Substitutions in a minibinder against an archaeal FmdE domain protein

The target is the formylmethanofuran dehydrogenase subunit E domain-containing protein from a Thermoprotei archaeon.

Target sequence: MLSPEEAVKFHGHAGPFLAWGYRAGRLATEKLKPNGIKEMSCVAKLPLEIPYTCIVDGVQAGSCCTLGKQNLKVEPGDEVELTFKCNGRILKVAPALDLKRLLLRHGKREAYKFVMKMSENMLFRVVEENGR

Starting binder sequence: SAIDIMKRALRKLIRAYRRFAEKAEEEEDRELYREVVELLKGFLRGELNEEEKAELERKGAEAVERLDKEEREVVVDISFEYFMAEQKLQ

Predicted structure:
């Protein structure tokens, strides 16, 4: 998995949607603890437009889930919801804050820094299934 | 100054949690928000020891989980103000 600095280089710039996706990938990895690079999968439901699609780069940088390994898939949705699966456990992760509002009010760089430092409880609404 | 901005943000946060407590439907939520208010007041006055600072962090995180979407946005905006000022001290 990439460092935050490597994730920014991979993506091309620092932004709050990249940061949110990165941290969601880290959260899922820490909670589900995959033992190999293909053991965890993710379905990213989100609006198929920038800046929402930047979350996908974040997930790829922050987890073992990548489009190339086909353990990351992107589906259209009106709102952002990531579904991570590993060994029968399911973790659904959605934003607890309005990322677009944060971006528009504060710009990419400052919103990135903030999202990278925020507590998980401020960033994510998390529902775990089969692991209650 | 950065410190003045941080203090202003803390006062805003205290007011926000007071309003959250007034509107909360569950007694457990009201009690939690009131505890956060008292800890924030102590923090603003420089009166918390290390254990109480840790308690503020824990109780604050628990409170955020209970807030609705609009309440969370209020906390996010205030927290952003505090964070940006704090970054200038480093």

All structures here are modelled, and every statement about binding is a prediction drawn from them rather than a measurement.

For the V76F, F80Y variant, the predicted strength of binding shrinks sharply from that of the starting design. On the binder's fourth helix, V76 originally rests against target L97, and F80 lies among target L102, H106, E110 and F114. The variant yields no reliable bound structure. Both side chains grow, so crowding is plausible, but their effects cannot be separated.

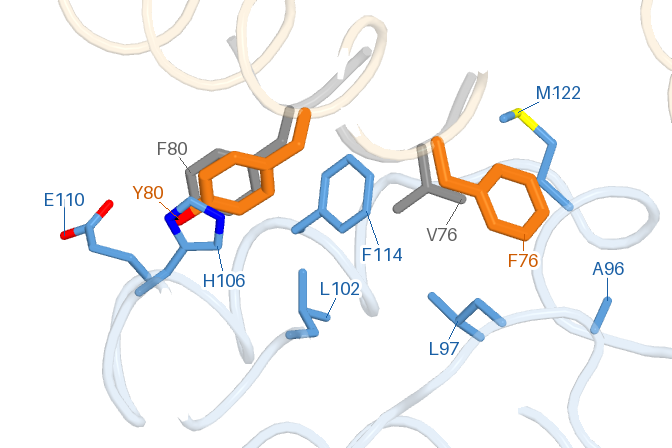
Binder F80Y and V76F near target L97, L102, H106 and F114, with old side chains in gray, new ones in orange and target residues in blue. The close-ups each come from a single predicted structure, whose polar contacts are dashed; the discussion ignores those that don't recur across predictions.

With V76F and M84Q, predicted binding deteriorates relative to the starting design. M84, also on helix 4, originally touches target E110. Again the model cannot place the binder with confidence. The shared V76F suggests that a ring fits poorly beside target L97.

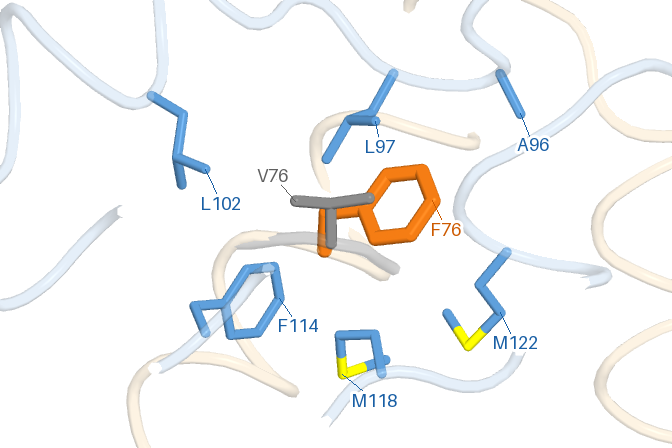
Binder V76F with target L97, L102, F114 and M122.

The design carrying E73R and V76F is predicted to bind far less well than the start. Binder E73, on helix 4, forms a salt bridge with target R101 and a hydrogen bond to the backbone of target D98. Arginine would put a positive charge beside R101, perhaps compounding the bulk of F76, though no dependable pose is available to confirm it.

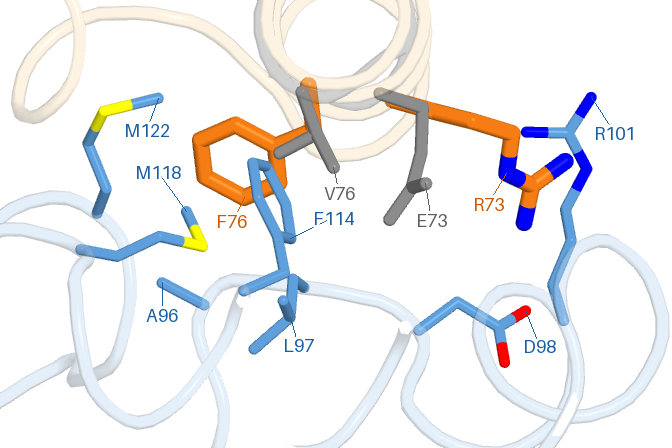
Binder V76F and E73R with target L97, D98, R101 and F114.

With E65Q and M84Q, the binder's modelled hold on the target tightens greatly. On helix 3, E65 has a hydrogen bond to target N121. Q65 bonds to the backbone of target N121 and F124, while its own backbone bonds to target R125. An amide can donate hydrogen bonds as well as accept them, which may suit this stretch of exposed backbone better than a carboxylate does. Q84 only grazes target E110, and binder V75 gains contact with target M122. The contacts point to Q65, although it is not tested alone. Both substitutions are carried forward.

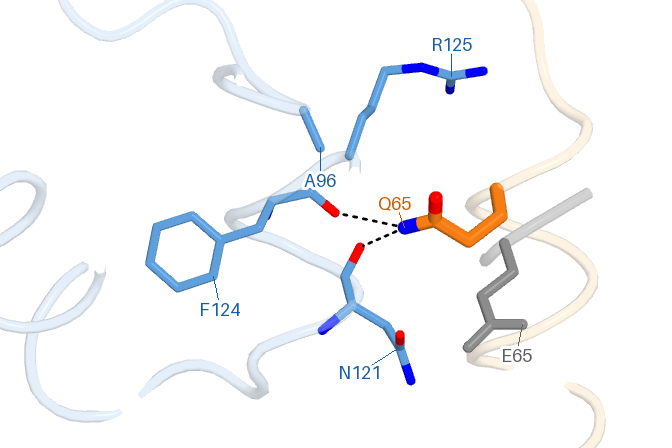
Binder E65Q with target N121, F124 and R125.

For the L67F, F80G variant, predicted binding falls far below the best design so far. Binder L67 is a loop residue that just brushes target R125, whereas F80 has broad contact around target L102 and F114. No trustworthy complex emerges. Glycine removes the whole ring and tends to destabilize helices, making F80G the likelier cause.

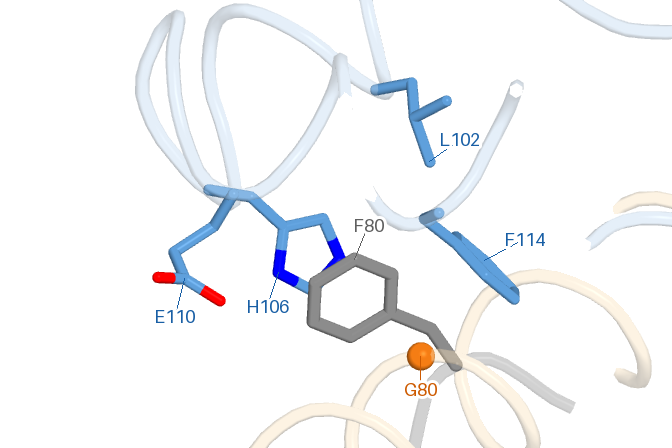
Binder F80G with target L102, H106, E110 and F114.

With G60L and S79M, predicted binding improves on the best design so far. Position 60, on helix 3, has no lasting target contact as either residue. On helix 4, S79 touches target F114, and M79 extends to target M122 as well. Binder V64 also gains contact with target N121, and binder F83 with target M118. A flexible, nonpolar methionine plausibly covers this greasy patch better than serine, while L60 may help by steadying its helix. Both are kept in the new best design so far.

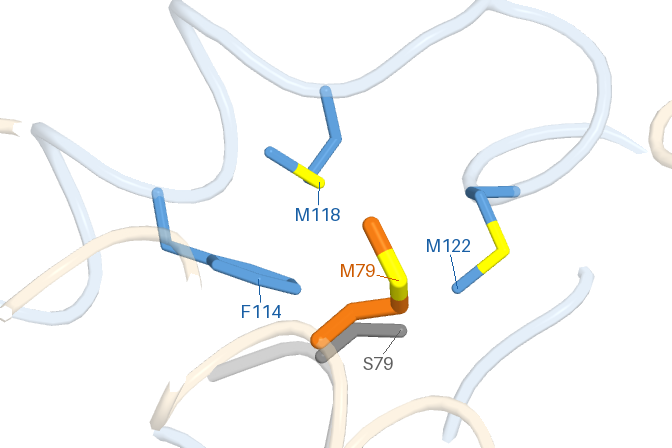
Binder S79M with target F114, M118 and M122.

The design carrying V76G and M79L greatly underperforms the best design so far in predicted binding. Binder V76 sits against target L97 and F114, which glycine scarcely reaches. L79 keeps target F114 but loses M122. Both changes thin the hydrophobic contact, which probably accounts for the drop.

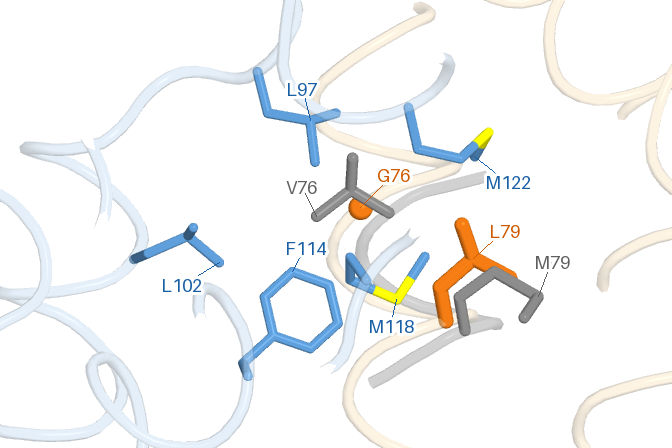
Binder M79L and V76G with target L97, F114 and M122.

With Y17M, R18E and E73D, the modelled hold on the target is about unchanged. Positions 17 and 18, on helix 1, make no steady contact before or after. The shorter D73 keeps the salt bridge to target R101 and lies against that residue, but loses the bond to the backbone of target D98 and sits near its negative charge. Elsewhere, binder E57 gains a hydrogen bond to target S119, while binder R72 loses one to the backbone of target A96. Gains and losses may cancel, and none of the substitutions is kept.

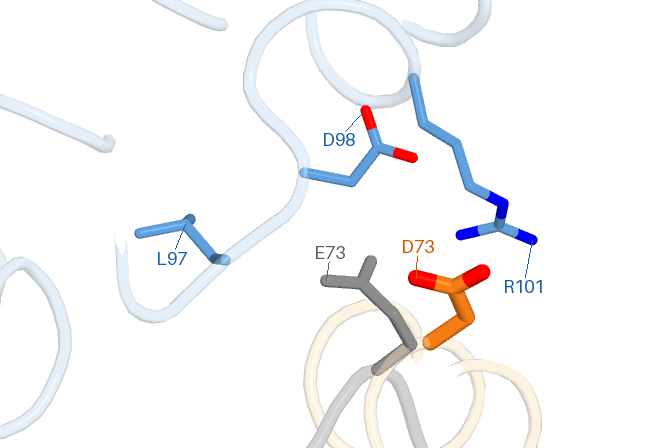
Binder E73D with target L97, D98 and R101.

For the L67T, F80M variant, the predicted strength of binding drops steeply. T67 gives up the faint contact with target R125. M80 touches the same target residues as F80, so the contacts explain little, although binder V64, R72 and V75 each lose a contact. A flexible chain may fill this site less well than a flat ring, or the loop change may matter.

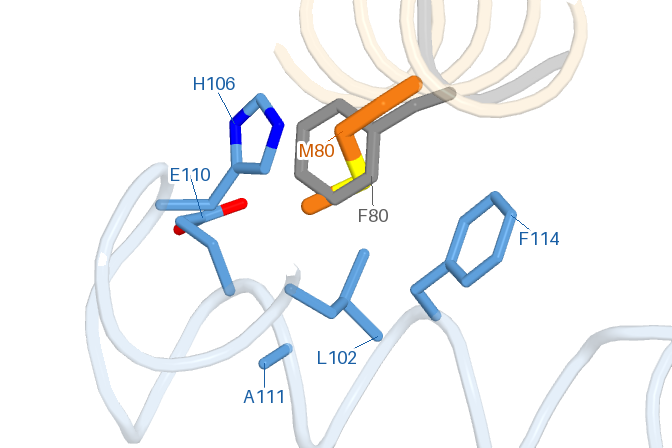
Binder F80M with target L102, H106, E110 and F114.

With A61L, E73D and F80W, predicted binding deteriorates greatly. Position 61, on helix 3, touches target N121 as either residue. D73 here has neither the salt bridge to target R101 nor the bond to target D98. W80 retains target H106 and F114 but loses L102 and E110, and binder Q65 loses its bond to target F124. Binder K69 gains a salt bridge with target D98, without rescuing the design. Since E73D was tolerated earlier, the larger side chains at 61 and 80 are the likelier causes.

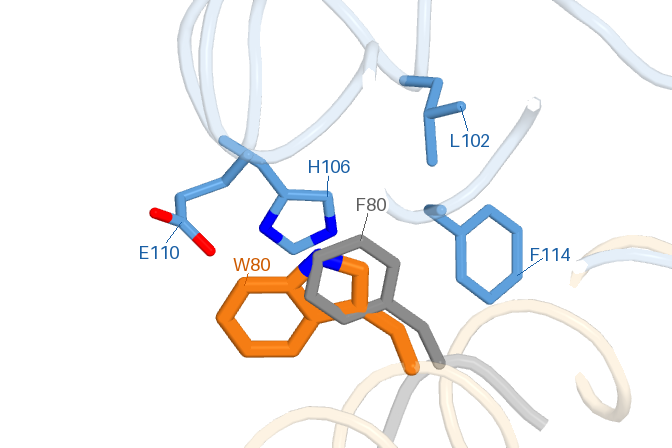
Binder F80W with target L102, H106, E110 and F114.

The design carrying A61S and M79H is predicted to bind far more weakly than the best design so far. S61 still meets target N121, and H79 still meets target F114 and M122, so the contacts do not explain the loss. Both replacements are more polar, and burying histidine against a nonpolar patch may be costly.

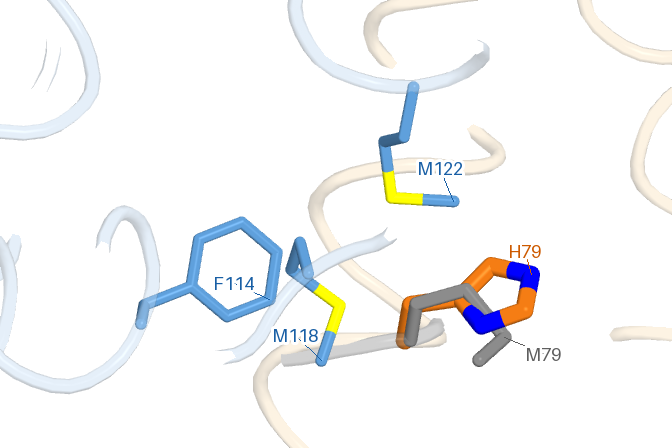
Binder M79H with target F114, M118 and M122.

With V64N and M79Y, the modelled hold on the target loosens. Binder V64, on helix 3, rests against target N121 and M122, whereas N64 hardly reaches them. Y79 keeps target F114 and M122 and adds M118, yet binder Q65 loses its bonds to the backbone of target N121 and F124. Either the polar residue at 64 or the bulky ring at 79 may unseat helix 3.

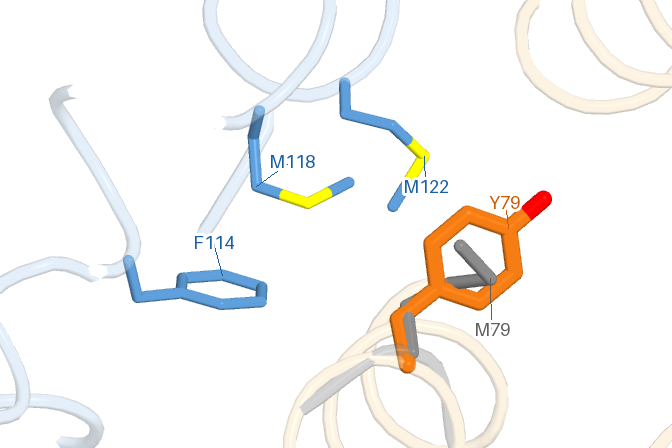
Binder M79Y with target F114, M118 and M122.

For the K69Y, V76N variant, predicted binding weakens greatly, and no reliable pose is found. Binder K69, on helix 4, has no steady target contact in the best design so far. V76N is therefore the stronger suspect, since it puts a polar amide where valine meets the nonpolar target L97 and F114.

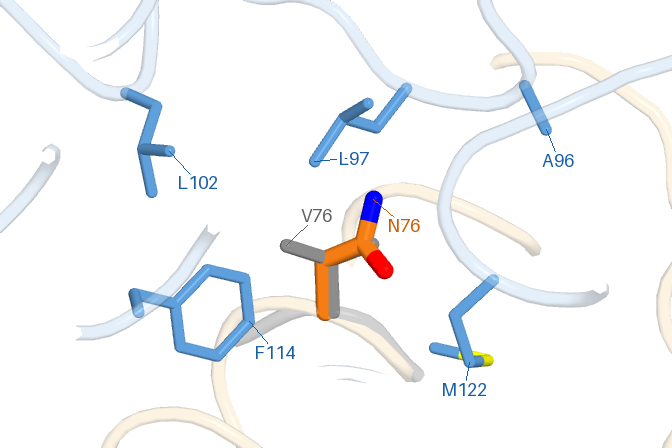
Binder V76N with target L97, L102 and F114.

With A61V and F80Y, predicted binding deteriorates relative to the best design so far. V61 stays against target N121, but binder V64 and Q65 lose their contacts with it. Like tryptophan, Y80 keeps target H106 and F114 while losing L102 and E110, suggesting that even an added hydroxyl shifts the ring. Binder Q84 gains a hydrogen bond to target E110, which is evidently not enough to compensate.

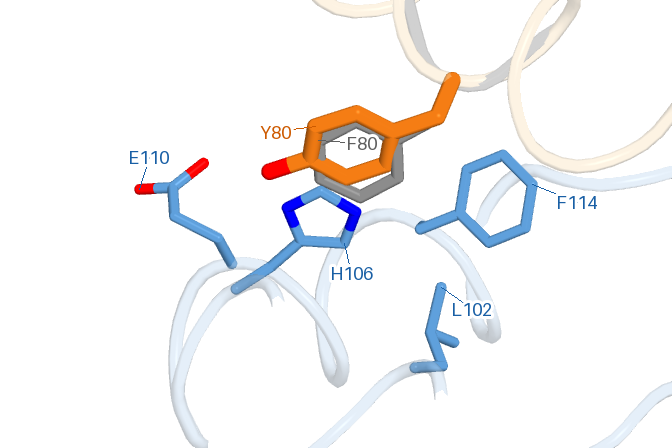
Binder F80Y with target L102, H106, E110 and F114.

The design carrying V76A and M79Q falls far short of the best design so far in predicted binding. A76 keeps target L97 but no longer reaches F114. Q79 keeps target F114 but loses M122, and binder Q65 loses its bond to target F124. Glutamine is about as long as methionine, so length alone seems insufficient at 79, though the smaller residue at 76 may share the blame.

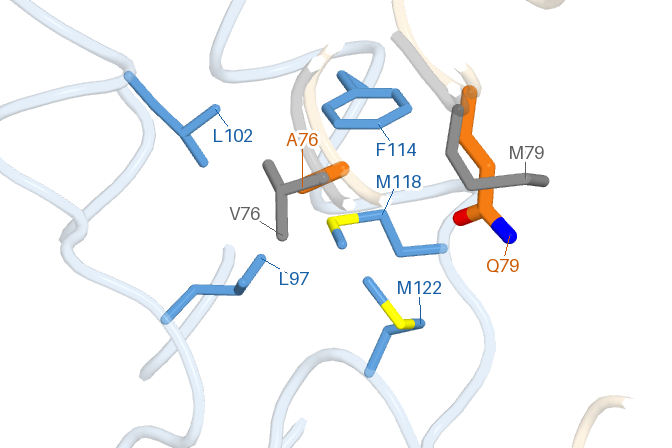
Binder V76A and M79Q with target L97, F114 and M122.

With A61M, L67V and E73Q, the modelled hold on the target loosens greatly. M61 adds contact with target S119, and its backbone bonds to target N121. V67 loses the slight touch on target R125. Q73 preserves the bond to the backbone of target D98 but, being neutral, cannot form the salt bridge with target R101. Binder F83 also loses target M118. The missing charge is a plausible cause, though it is not isolated.

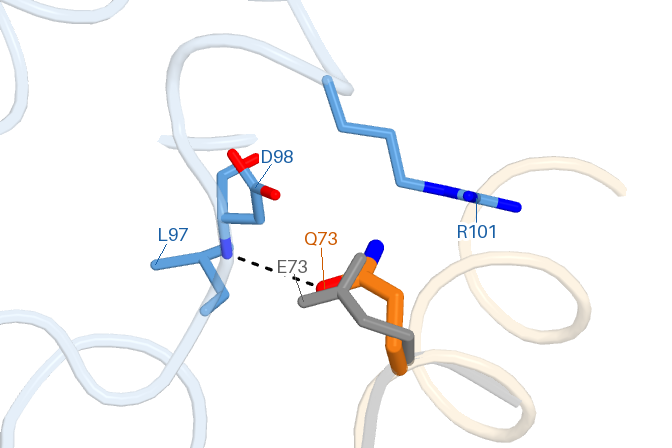
Binder E73Q with target L97, D98 and R101.

For the L13K, Y17M, E73D variant, the predicted strength of binding grows beyond the best design so far. Positions 13 and 17, on helix 1, have no steady target contact in either form. D73 again keeps the salt bridge to target R101 while giving up the bond to target D98. Binder A61 gains target M122, binder V64 gains target A96 and binder M79 gains target M118, while some contacts of binder V64, R72 and V75 fade. The earlier design with Y17M and E73D, which had R18E instead of L13K, only broke even. The difference thus lies in helix 1 and may act indirectly through the fold; the contacts do not settle it. All three substitutions are kept.

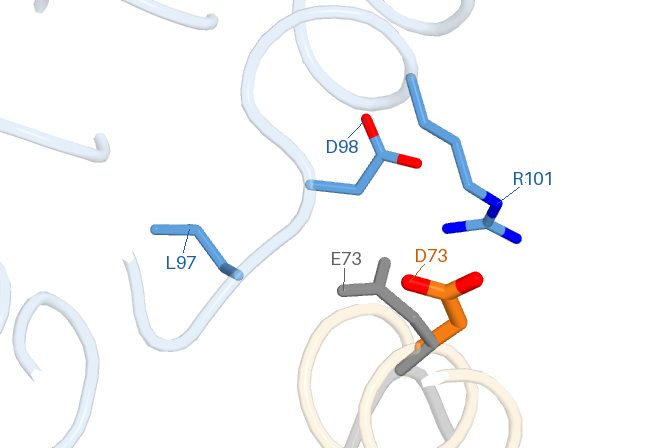
Binder E73D with target L97, D98 and R101.

This last design is the best overall. It carries L13K, Y17M, G60L, E65Q, E73D, S79M and M84Q, has a confidently modelled interface, and is predicted to bind far better than the start.

Final binder sequence: SAIDIMKRALRKKIRAMRRFAEKAEEEEDRELYREVVELLKGFLRGELNEEEKAELERKLAEAVQRLDKEERDVVVDIMFEYFQAEQKLQ

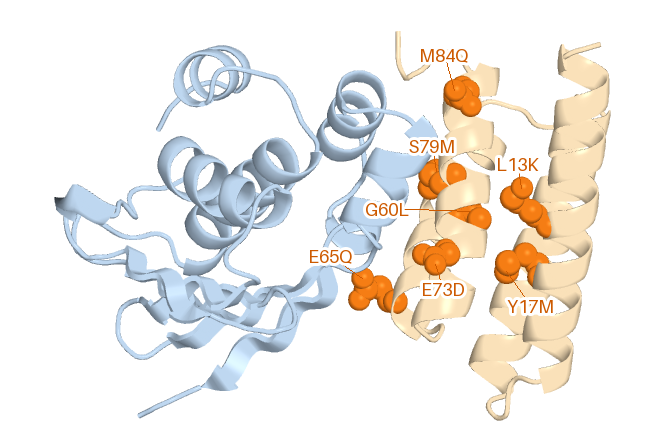
The whole final complex, with the target in pale blue, the binder in pale orange and side chains that differ from the start as orange spheres.

Because every design changes several residues at once, the lessons for single positions are inferences. The predictions favor a closely fitted nonpolar face on binder helix 4: valine at 76 against target L97 and F114, methionine at 79 across target F114, M118 and M122, and phenylalanine at 80 among target L102, H106, E110 and F114. Binder F83 extends this face to target K117 and M118. Beside it, they favor acidic residues, with glutamate or aspartate at 73 pairing with target R101, and binder D77 pairing with target R101 and R105. On helix 3, they favor glutamine at 65 to bond with the backbone of target N121 and F124, supported by a small alanine at 61 and a nonpolar valine at 64 near target M122.

The predictions argue against larger, smaller or polar residues at 76, against replacing M79 or F80 with any of the alternatives tried, and against removing or reversing the charge at 73. Designs that enlarge position 61 also fare worse, even when they add contacts.